The target is the phosphate regulon transcriptional regulatory protein PhoB, from the PVC group.

Target sequence: MTQTLRILIVEDDPALIRGLSDNFRAAGFDVTTATDGQLGLTHALTQPPDLMLLDIMLPKINGYDLCRRVRHAKHDFPIVMLTAKGQEEEIVRGLELGADDYVTKPFGIRELLARVKRLLRREMSDSKELVVLGEMVLDRDARKLTHDGEEIPLTQKEYRLLDYFVTNPHRALTRSSILDAVWGRSIIVSHRSVDRCITTLRSKLEAQPSQPKFIHTIRDIGYRFELPAG

Starting minibinder sequence: MTVEEEHALRIREFRRRLELVKDDDELVALVIEQTFDALMDMFDREAERIKGLGREADDRLWDAKERLMALFYEEIKAFWKRKRQ

Here is the predicted structure of the unmutated complex.
């Protein structure tokens, strides 16, 4: 028996709540709504959803504080922030506090639904040893990437970066989070080291550098790893 | 760290690594890294200079940066092919 996935929408704009609710229900989701941060927090803690859509500009408890409190309470469901244009610093801060992705207003409902569905397809099993990346295979035990049986050499940083990506698919990852995960928190290294490693890893993974399929740059934020055949 | 301090650090590290280069392939790889950093520095400075000129100018600069970085991928991929042979 398959359970219907539950979406919590925390947003104070009634027209937006209605539009989101109608579309997510039509897509087969069970939807709960909250019009302020306090009600949103109460729902998130007492009836945890499978995913939360969160406006960061809320009355009472702002989306920042809500995200922080949910993660402090040890809930791991995906959080997608709804933001205004020009709020890149706030977006980065929210992602670093535990949000998984964001969309800027105005946004297309189809795009948002696709993004939500990708986040909800998290692997349910333990870490897989073999990860298929199009025509390539990553062997996480051997720390080896192959294409049709031929090894594609990875540096230690490139392997760690790819491993971080395959374990965090479809999420907006800030340069700081990548730096911490791949270089470690005790190393003072510029964000440019992340950008360089991304570039060399892309050269090994992407068939067409102008149309990347796996590693997408998010302007002023960081990077997102996508599996195109889903 | 300031832009000037980061630049000085990169120059010092470049000189140190240049003294340790063993062959032409290592030299090419080091020069590719320095070229990447220089291009990124140029785009960062230009982005700051045009910051008050509006969204359209900023978007054009971003588009130019993305196109150039795509060409840079091709150079790195070509370097990779040569190292395999």
């Amino acid at each position: 028996m398959t359970q219907t996935l539950r979406i919590l929408i925390v947003e104070d704009d009634p027209a937006l709540i209605r539009g989101l609710s109608d579309n997510f229900r039509a897509a087969g989701f069970d939807v709960t709504t909250a019009t302020d941060g306090q009600l949103g927090l109460t729902h998130a803690l007492t009836q945890p959803p499978d995913l939360m859509l969160l406006d960061i500009m809320l009355p009472k408890i702002n989306g920042y504080d809500l995200c922080r409190r949910v993660r402090h309470a040890k809930h791991d469901f995906p959080i997608v922030m709804l933001t205004a244009k020009g709020q890149e610093e706030e977006i980065v801060r929210g992602l670093e506090l535990g949000a998984d992705d964001y969309v800027t207003k105005p946004f297309g409902i189809r795009e948002l639904l696709a993004r939500v569905k990708r986040l909800l397809r998290r692997e349910m099993s333990d870490s897989k040893e073999l990860v298929v990346l199009g025509e390539m295979v990553l062997d996480r035990d051997a720390r080896k990437l192959t294409h049709d049986g031929e090894e594609i050499p990875l540096t230690q940083k490139e392997y760690r970066l790819l491993d971080y990506f395959v374990t965090n698919p479809h999420r907006a990852l800030t340069r700081s989070s990548i730096l911490d995960a791949v270089w470690g928190r005790s190393i003072i290294v510029s964000h440019r080291s992340v950008d360089r490693c991304i570039t060399t890893l892309r050269s090994k993974l992407e068939a067409q550098p102008s149309q990347p399929k796996f590693i997408h740059t998010i302007r002023d934020i960081g990077y997102r790893f996508e599996l195109p055949a889903g | 760290m300031t832009v000037e301090e980061e630049h000085a650090l990169r120059i010092r590290e470049f000189r140190r690594r240049l003294e340790l280069v063993k062959d032409d392939d290592e030299l090419v790889a080091l020069v590719i890294e320095q070229t990447f950093d220089a291009l990124m520095d140029m785009f960062d400075r230009e982005a700051e200079r045009i910051k008050g000129l509006g969204r359209e100018a900023d978007d054009r600069l971003w588009d130019a940066k993305e196109r150039l970085m795509a060409l840079f991928y091709e150079e790195i991929k070509a370097f990779w092919k040569r190292k395999r042979q």

All structures and binding changes here come from computational predictions of each variant's interface, not from measurements.

The first variant makes the substitution Phe36Ile in helix 2, and its predicted affinity is lower than that of the parent, meaning the best design so far (here, the starting one). The binder's Phe36 rests against the target's Arg192, Asp195, Arg196 and Thr199. With isoleucine, the binder cannot be placed confidently on the target. A shorter, branched side chain probably covers this helical surface less well than a flat ring.

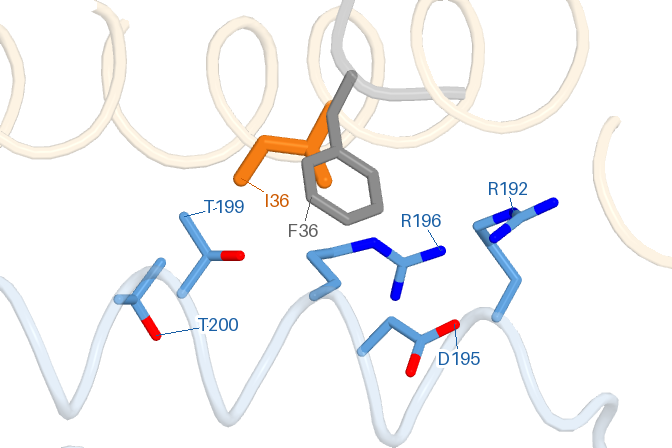
Phe36Ile, with the old side chain in gray, the new one in orange, and target residues Arg192, Asp195, Arg196, Thr199 and Thr200 in blue. In every panel, a dashed line is a polar contact in that particular model; the text goes by what most predictions agree on, which may be fewer bonds.

Phe36Thr, at the same position, probably comes out behind in the prediction too. The ring's contacts along the target helix give way to an uncertain binding arrangement. Threonine offers a hydroxyl for hydrogen bonding, but it may be too small to fill the space that phenylalanine occupies.

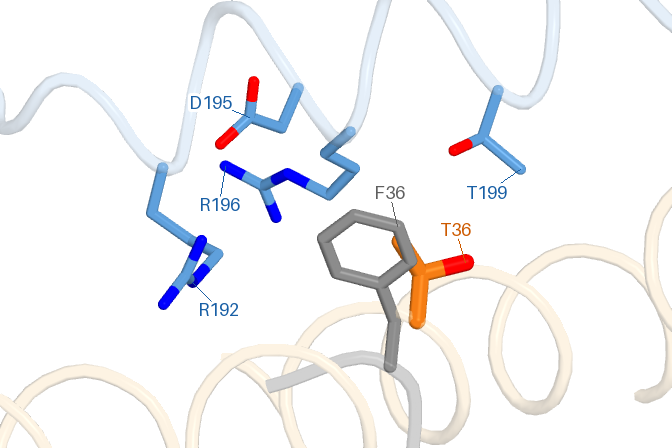
Phe36Thr beside the target's Arg192, Asp195, Arg196 and Thr199.

Asp41Glu, also in helix 2, is predicted to bind worse. The parent's aspartate forms a salt bridge with target Arg192, while the variant has no reliable placement. Glutamate keeps the charge and adds only a methylene group, which suggests that the position of the carboxylate matters as well as its charge.

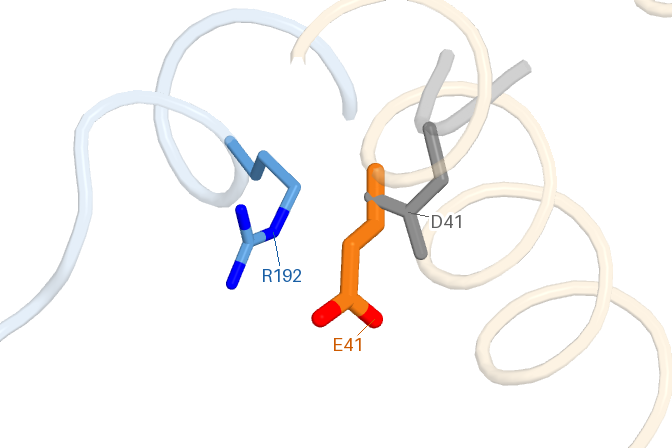
Asp41Glu with the target's Arg192.

Ile76Ser and Trp80Leu, made together in helix 3, leave predicted affinity about the same. In the parent, Ile76 touches target Ser203 and Trp80 touches target Pro153; neither smaller replacement keeps a steady contact. The binder also shifts, bringing its Glu6 against target Ser190 and its Leu9 against target Ile188 and Val189. Meanwhile, binder Phe36 leaves target Arg192, binder Tyr73 leaves target Pro209, and binder Lys77 loses its hydrogen bond to the target backbone at Glu206. The gains and losses may roughly cancel, and the parent is retained.

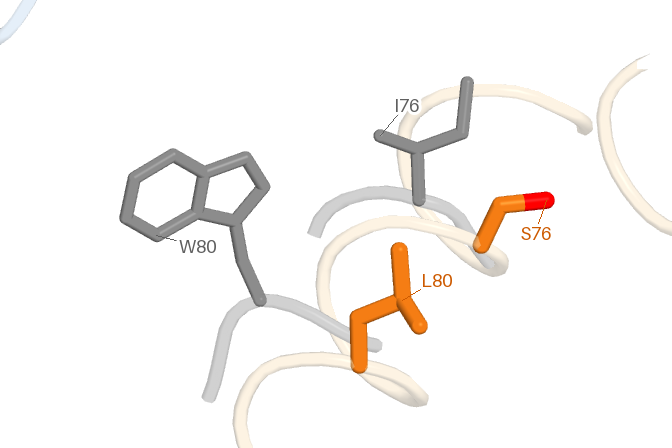
Ile76Ser and Trp80Leu, with the old binder laid onto the new pose and no target residue near enough to draw.

With Trp80Arg alone, predicted affinity is lower. Tryptophan's contact with target Pro153 is replaced by a complex too uncertain to read. Since the previous variant does without this tryptophan at no net cost, the trouble may lie in the arginine, which brings positive charge toward an already basic target surface.

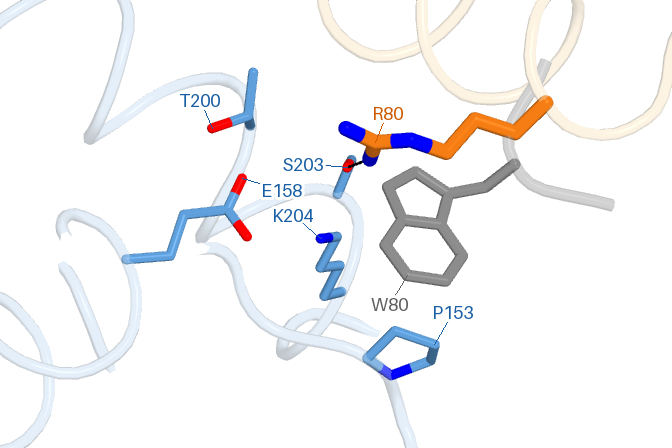
Trp80Arg with target residues Pro153, Glu158, Thr200, Ser203 and Lys204.

Glu66Tyr, in helix 3, comes out behind in the prediction. The parent's Glu66 only grazes target Thr217, yet with tyrosine there the binder finds no dependable position. The bulky ring might be hard to accommodate, but so slight a contact does not explain the result.

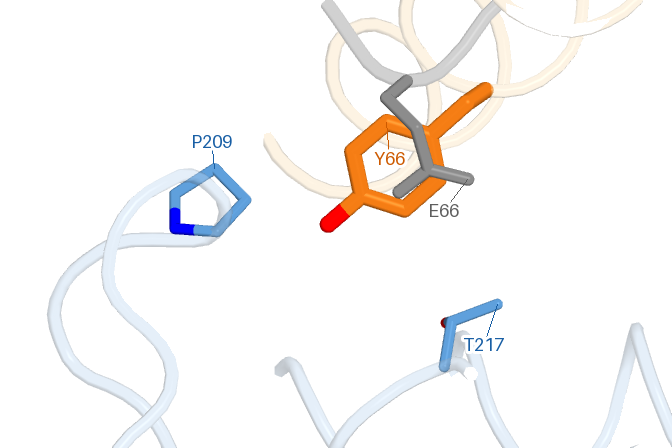
Glu66Tyr near the target's Pro209 and Thr217.

The helix 2 variant Asp44Thr is predicted to bind worse. Like Asp41, the binder's Asp44 makes a salt bridge with target Arg192. Neutral threonine cannot form that ion pair, and the variant's docking is uncertain. Both aspartates appear to matter, even though they share the same arginine.

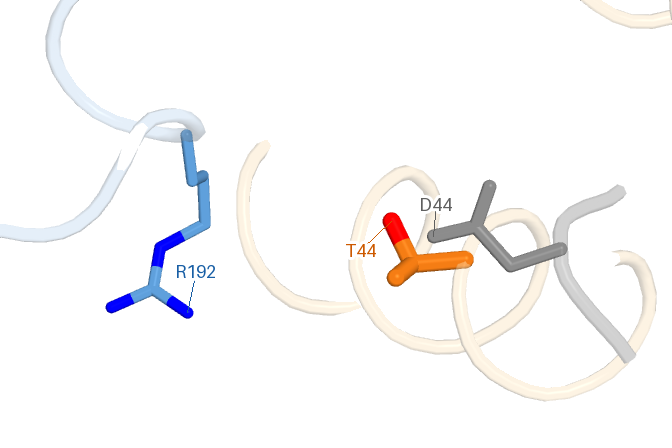
Asp44Thr with the target's Arg192.

Combining Phe36Leu in helix 2 with Tyr73Leu in helix 3 lowers predicted affinity. In the parent, Phe36 covers the target helix between Arg192 and Thr199, while Tyr73 lies against target Thr199, Arg202 and Pro209 and hydrogen bonds to Arg202. The variant yields no trustworthy complex. Leucine is hydrophobic but supplies neither a ring nor a hydroxyl, and either substitution could be responsible.

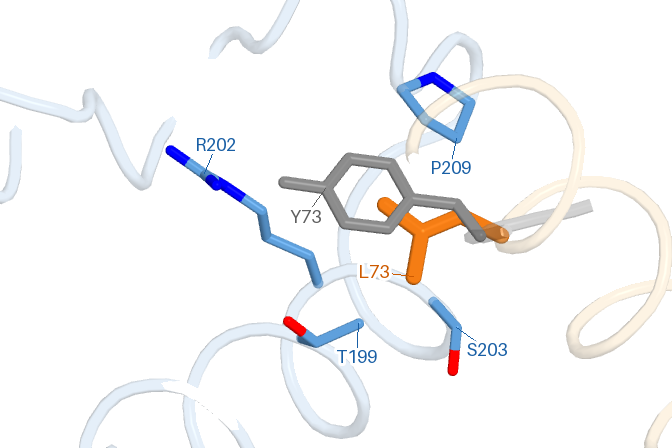
Tyr73Leu among target residues Thr199, Arg202, Ser203 and Pro209.

Phe36Tyr together with Trp62His also falls behind the parent in the prediction. The binder's Trp62, in helix 3, normally leans on target Thr217 and Arg219, but contacts cannot be assigned reliably to either new side chain. Histidine offers less packing surface than tryptophan, and tyrosine adds a hydroxyl that needs room and a partner. Because the substitutions arrive together, they do not show whether tyrosine alone would be tolerated at position 36.

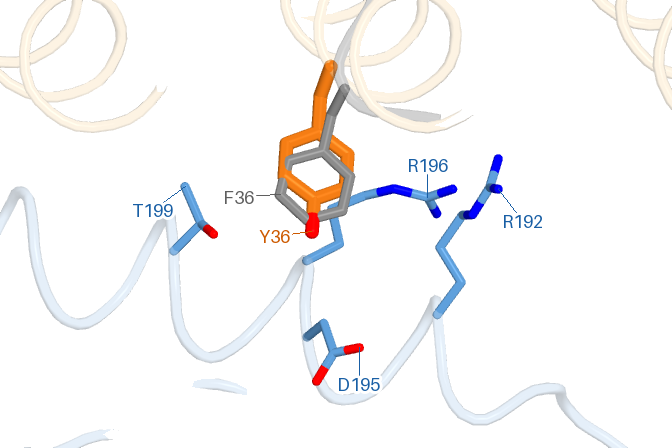
Phe36Tyr with the target's Arg192, Asp195, Arg196 and Thr199.

Predicted affinity is lower for Phe36Lys. The packing of the ring is lost, and no convincing arrangement takes its place. Lysine could in principle pair with target Asp195, but it would also sit near the positive charges of Arg192 and Arg196. Taken with the isoleucine and threonine variants, this suggests a preference for a broad, uncharged face that can lie along the arginine side chains.

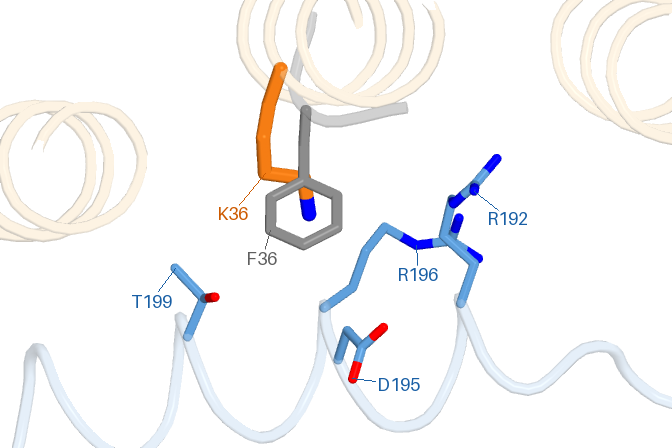
Phe36Lys laid onto the parent's pose, with target residues Arg192, Asp195, Arg196 and Thr199.

Tyr73Glu, in helix 3, is predicted to bind far better. Glutamate keeps tyrosine's contacts with target Thr199, Arg202 and Pro209, and the hydrogen bond to Arg202 becomes a salt bridge. Elsewhere, a close approach between two positive charges, binder Arg55 and target Lys85, disappears. The likeliest reason for the gain is that glutamate does two jobs: its methylene groups preserve packing while its carboxylate complements the arginine. An aromatic residue at an interface can therefore be worth replacing even when it already makes sensible contacts. This variant becomes the parent.

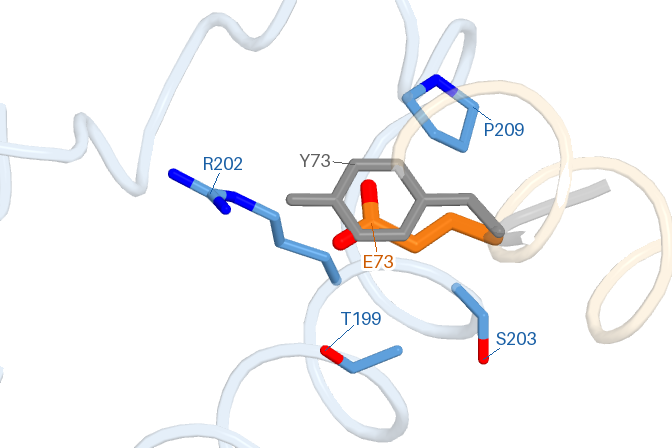
Tyr73Glu among the target's Thr199, Arg202, Ser203 and Pro209.

Against this new parent, Trp62Asp with Glu73Met comes out far behind in the prediction. The pair removes both the ring that rests on target Thr217 and Arg219 and the salt bridge to target Arg202, leaving the binder without a well-defined position. Methionine can pack but carries no charge, and any attraction between the new aspartate and Arg219 is apparently not enough to compensate. Each substitution's share of the loss is unknown.

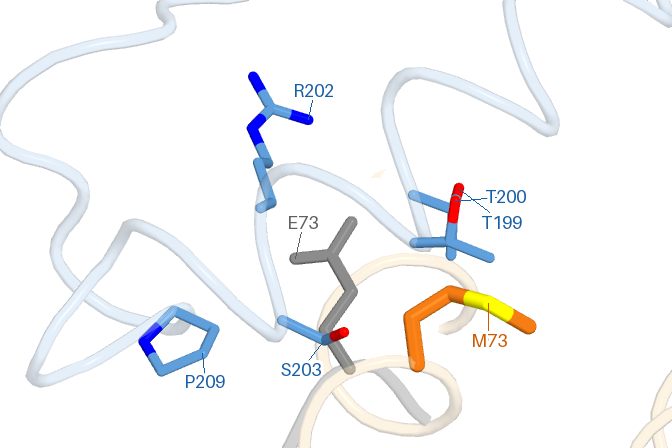
Glu73Met laid onto the parent's pose, with target residues Thr199, Thr200, Arg202, Ser203 and Pro209.

Ile76Glu and Arg84Lys, both in helix 3, give a much lower predicted affinity. In the parent, Ile76 meets target Ser203 and Arg84 meets target Pro153, whereas the variant's interface is unresolved. One possibility is that glutamate at position 76 becomes partly buried without a positive partner, a cost that the small, neutral serine tried earlier would largely avoid. A contribution from Arg84Lys cannot be excluded.

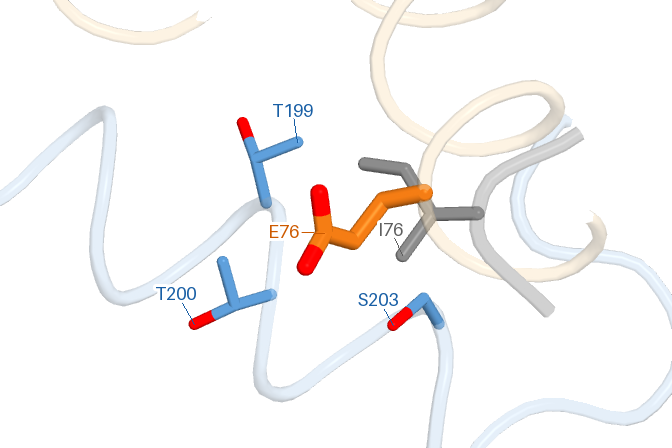
Ile76Glu beside the target's Thr199, Thr200 and Ser203.

Leu20Ala, in helix 1, is about level with the parent in the prediction. Neither leucine nor alanine makes a lasting contact with the target here. The binder's Arg84 loses its contact with target Pro153, which suggests that this interaction contributes little. The substitution is not carried forward.

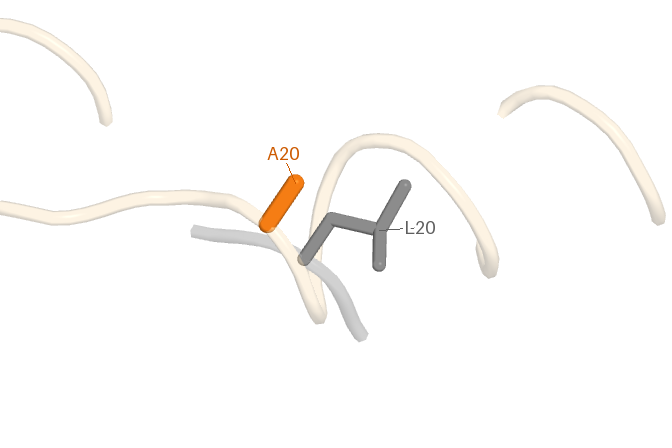
Leu20Ala, with no target residue close enough to be drawn.

With Arg10Ile in helix 1 and Glu66Gln in helix 3, predicted affinity is much higher. The parent's Arg10 sits near target Arg192, putting two positive charges together, while isoleucine is neutral and makes no steady target contact. Gln66 brushes target Thr217, just as the glutamate does. The gain comes despite the loss of a backbone hydrogen bond between binder Asp37 and target Arg192, and of binder Arg84's contact with target Pro153. Relief of repulsion at Arg192 is a plausible explanation, although neither substitution is tested alone. Both are carried into the new parent.

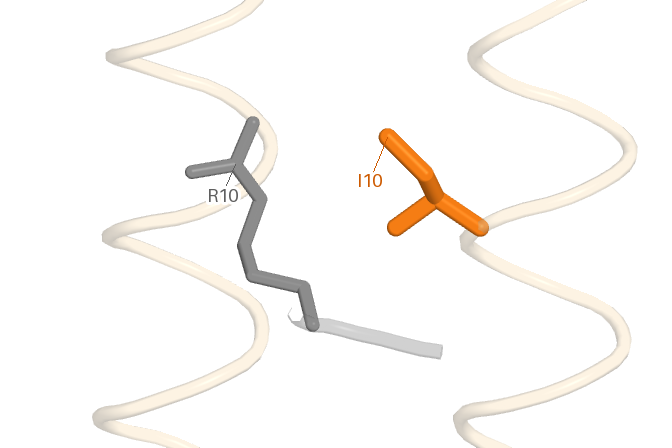
Arg10Ile, with the old binder laid onto the new pose and no target residue within drawing range.

Asp59Arg, in helix 3, is predicted to bind far worse than this parent. The binder's Asp59 forms a salt bridge with target Arg219, and after the charge reversal no reliable complex emerges. The substitution probably costs twice, removing an attraction and introducing a repulsion at the same spot.

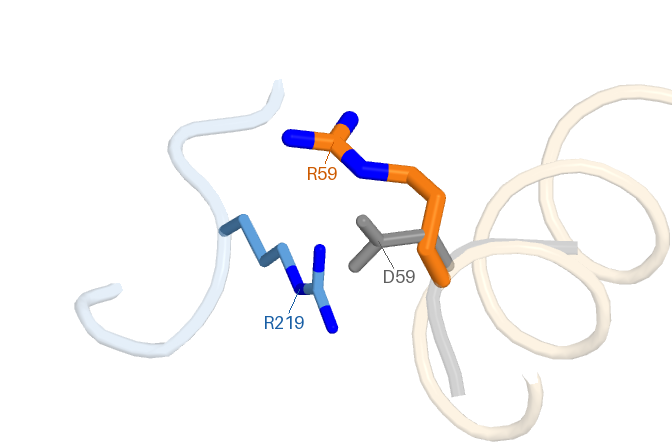
Asp59Arg with the target's Arg219.

Trp62Glu combined with Glu73Tyr lands far behind in the prediction. In the parent, Trp62 lies against target Arg219, and Glu73 pairs with target Arg202 while touching Thr199 and Pro209. The variant's placement is too doubtful to give new contacts. Restoring tyrosine undoes an earlier large gain and probably explains some of the loss, but removing the tryptophan ring may add to it.

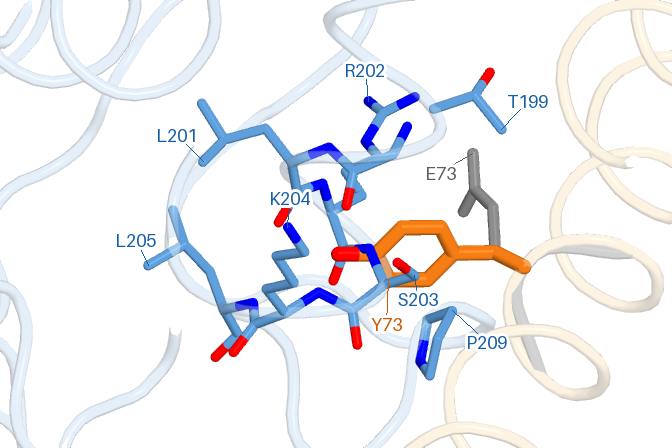
Glu73Tyr laid onto the parent's pose, with target residues Thr199 through Leu205 and Pro209.

The best design overall carries Arg10Ile, Glu66Gln and Tyr73Glu. It is predicted to bind far better than the starting design, and its interface is modelled with confidence.

Final sequence: MTVEEEHALIIREFRRRLELVKDDDELVALVIEQTFDALMDMFDREAERIKGLGREADDRLWDAKQRLMALFEEEIKAFWKRKRQ

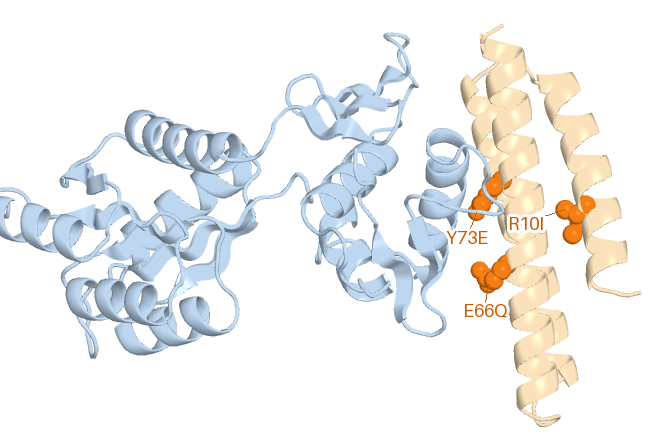
The final complex, with the target in pale blue, the binder in pale orange, and the side chains that differ from the start as orange spheres.

The predictions favor a binder that meets this target's arginines with well-placed acids. On helix 2, Glu33 and Asp37 pair with target Arg196, while Asp37, Asp41 and Asp44 engage target Arg192. On helix 3, Asp59 pairs with target Arg219 and Glu73 with target Arg202. Glutamate at position 73 is the one improvement traced to a single substitution.

Among these charges, the predictions favor keeping phenylalanine at binder position 36, against the target helix. The binder's Trp62, on target Arg219, also seems worth keeping, although it is only ever replaced alongside another residue. Binder positions 76 and 80 tolerate a smaller, neutral pair, with a shift in pose, and positions 10 and 66 do better together as neutral isoleucine and glutamine.

The predictions argue against positive charge at binder positions 36, 59 and 80, and probably at 10. They also disfavor lengthening Asp41, replacing Asp44 with neutral threonine, and placing a bulky tyrosine at 66. Added negative charge appears most useful where it can reach a target arginine while preserving the packing around it.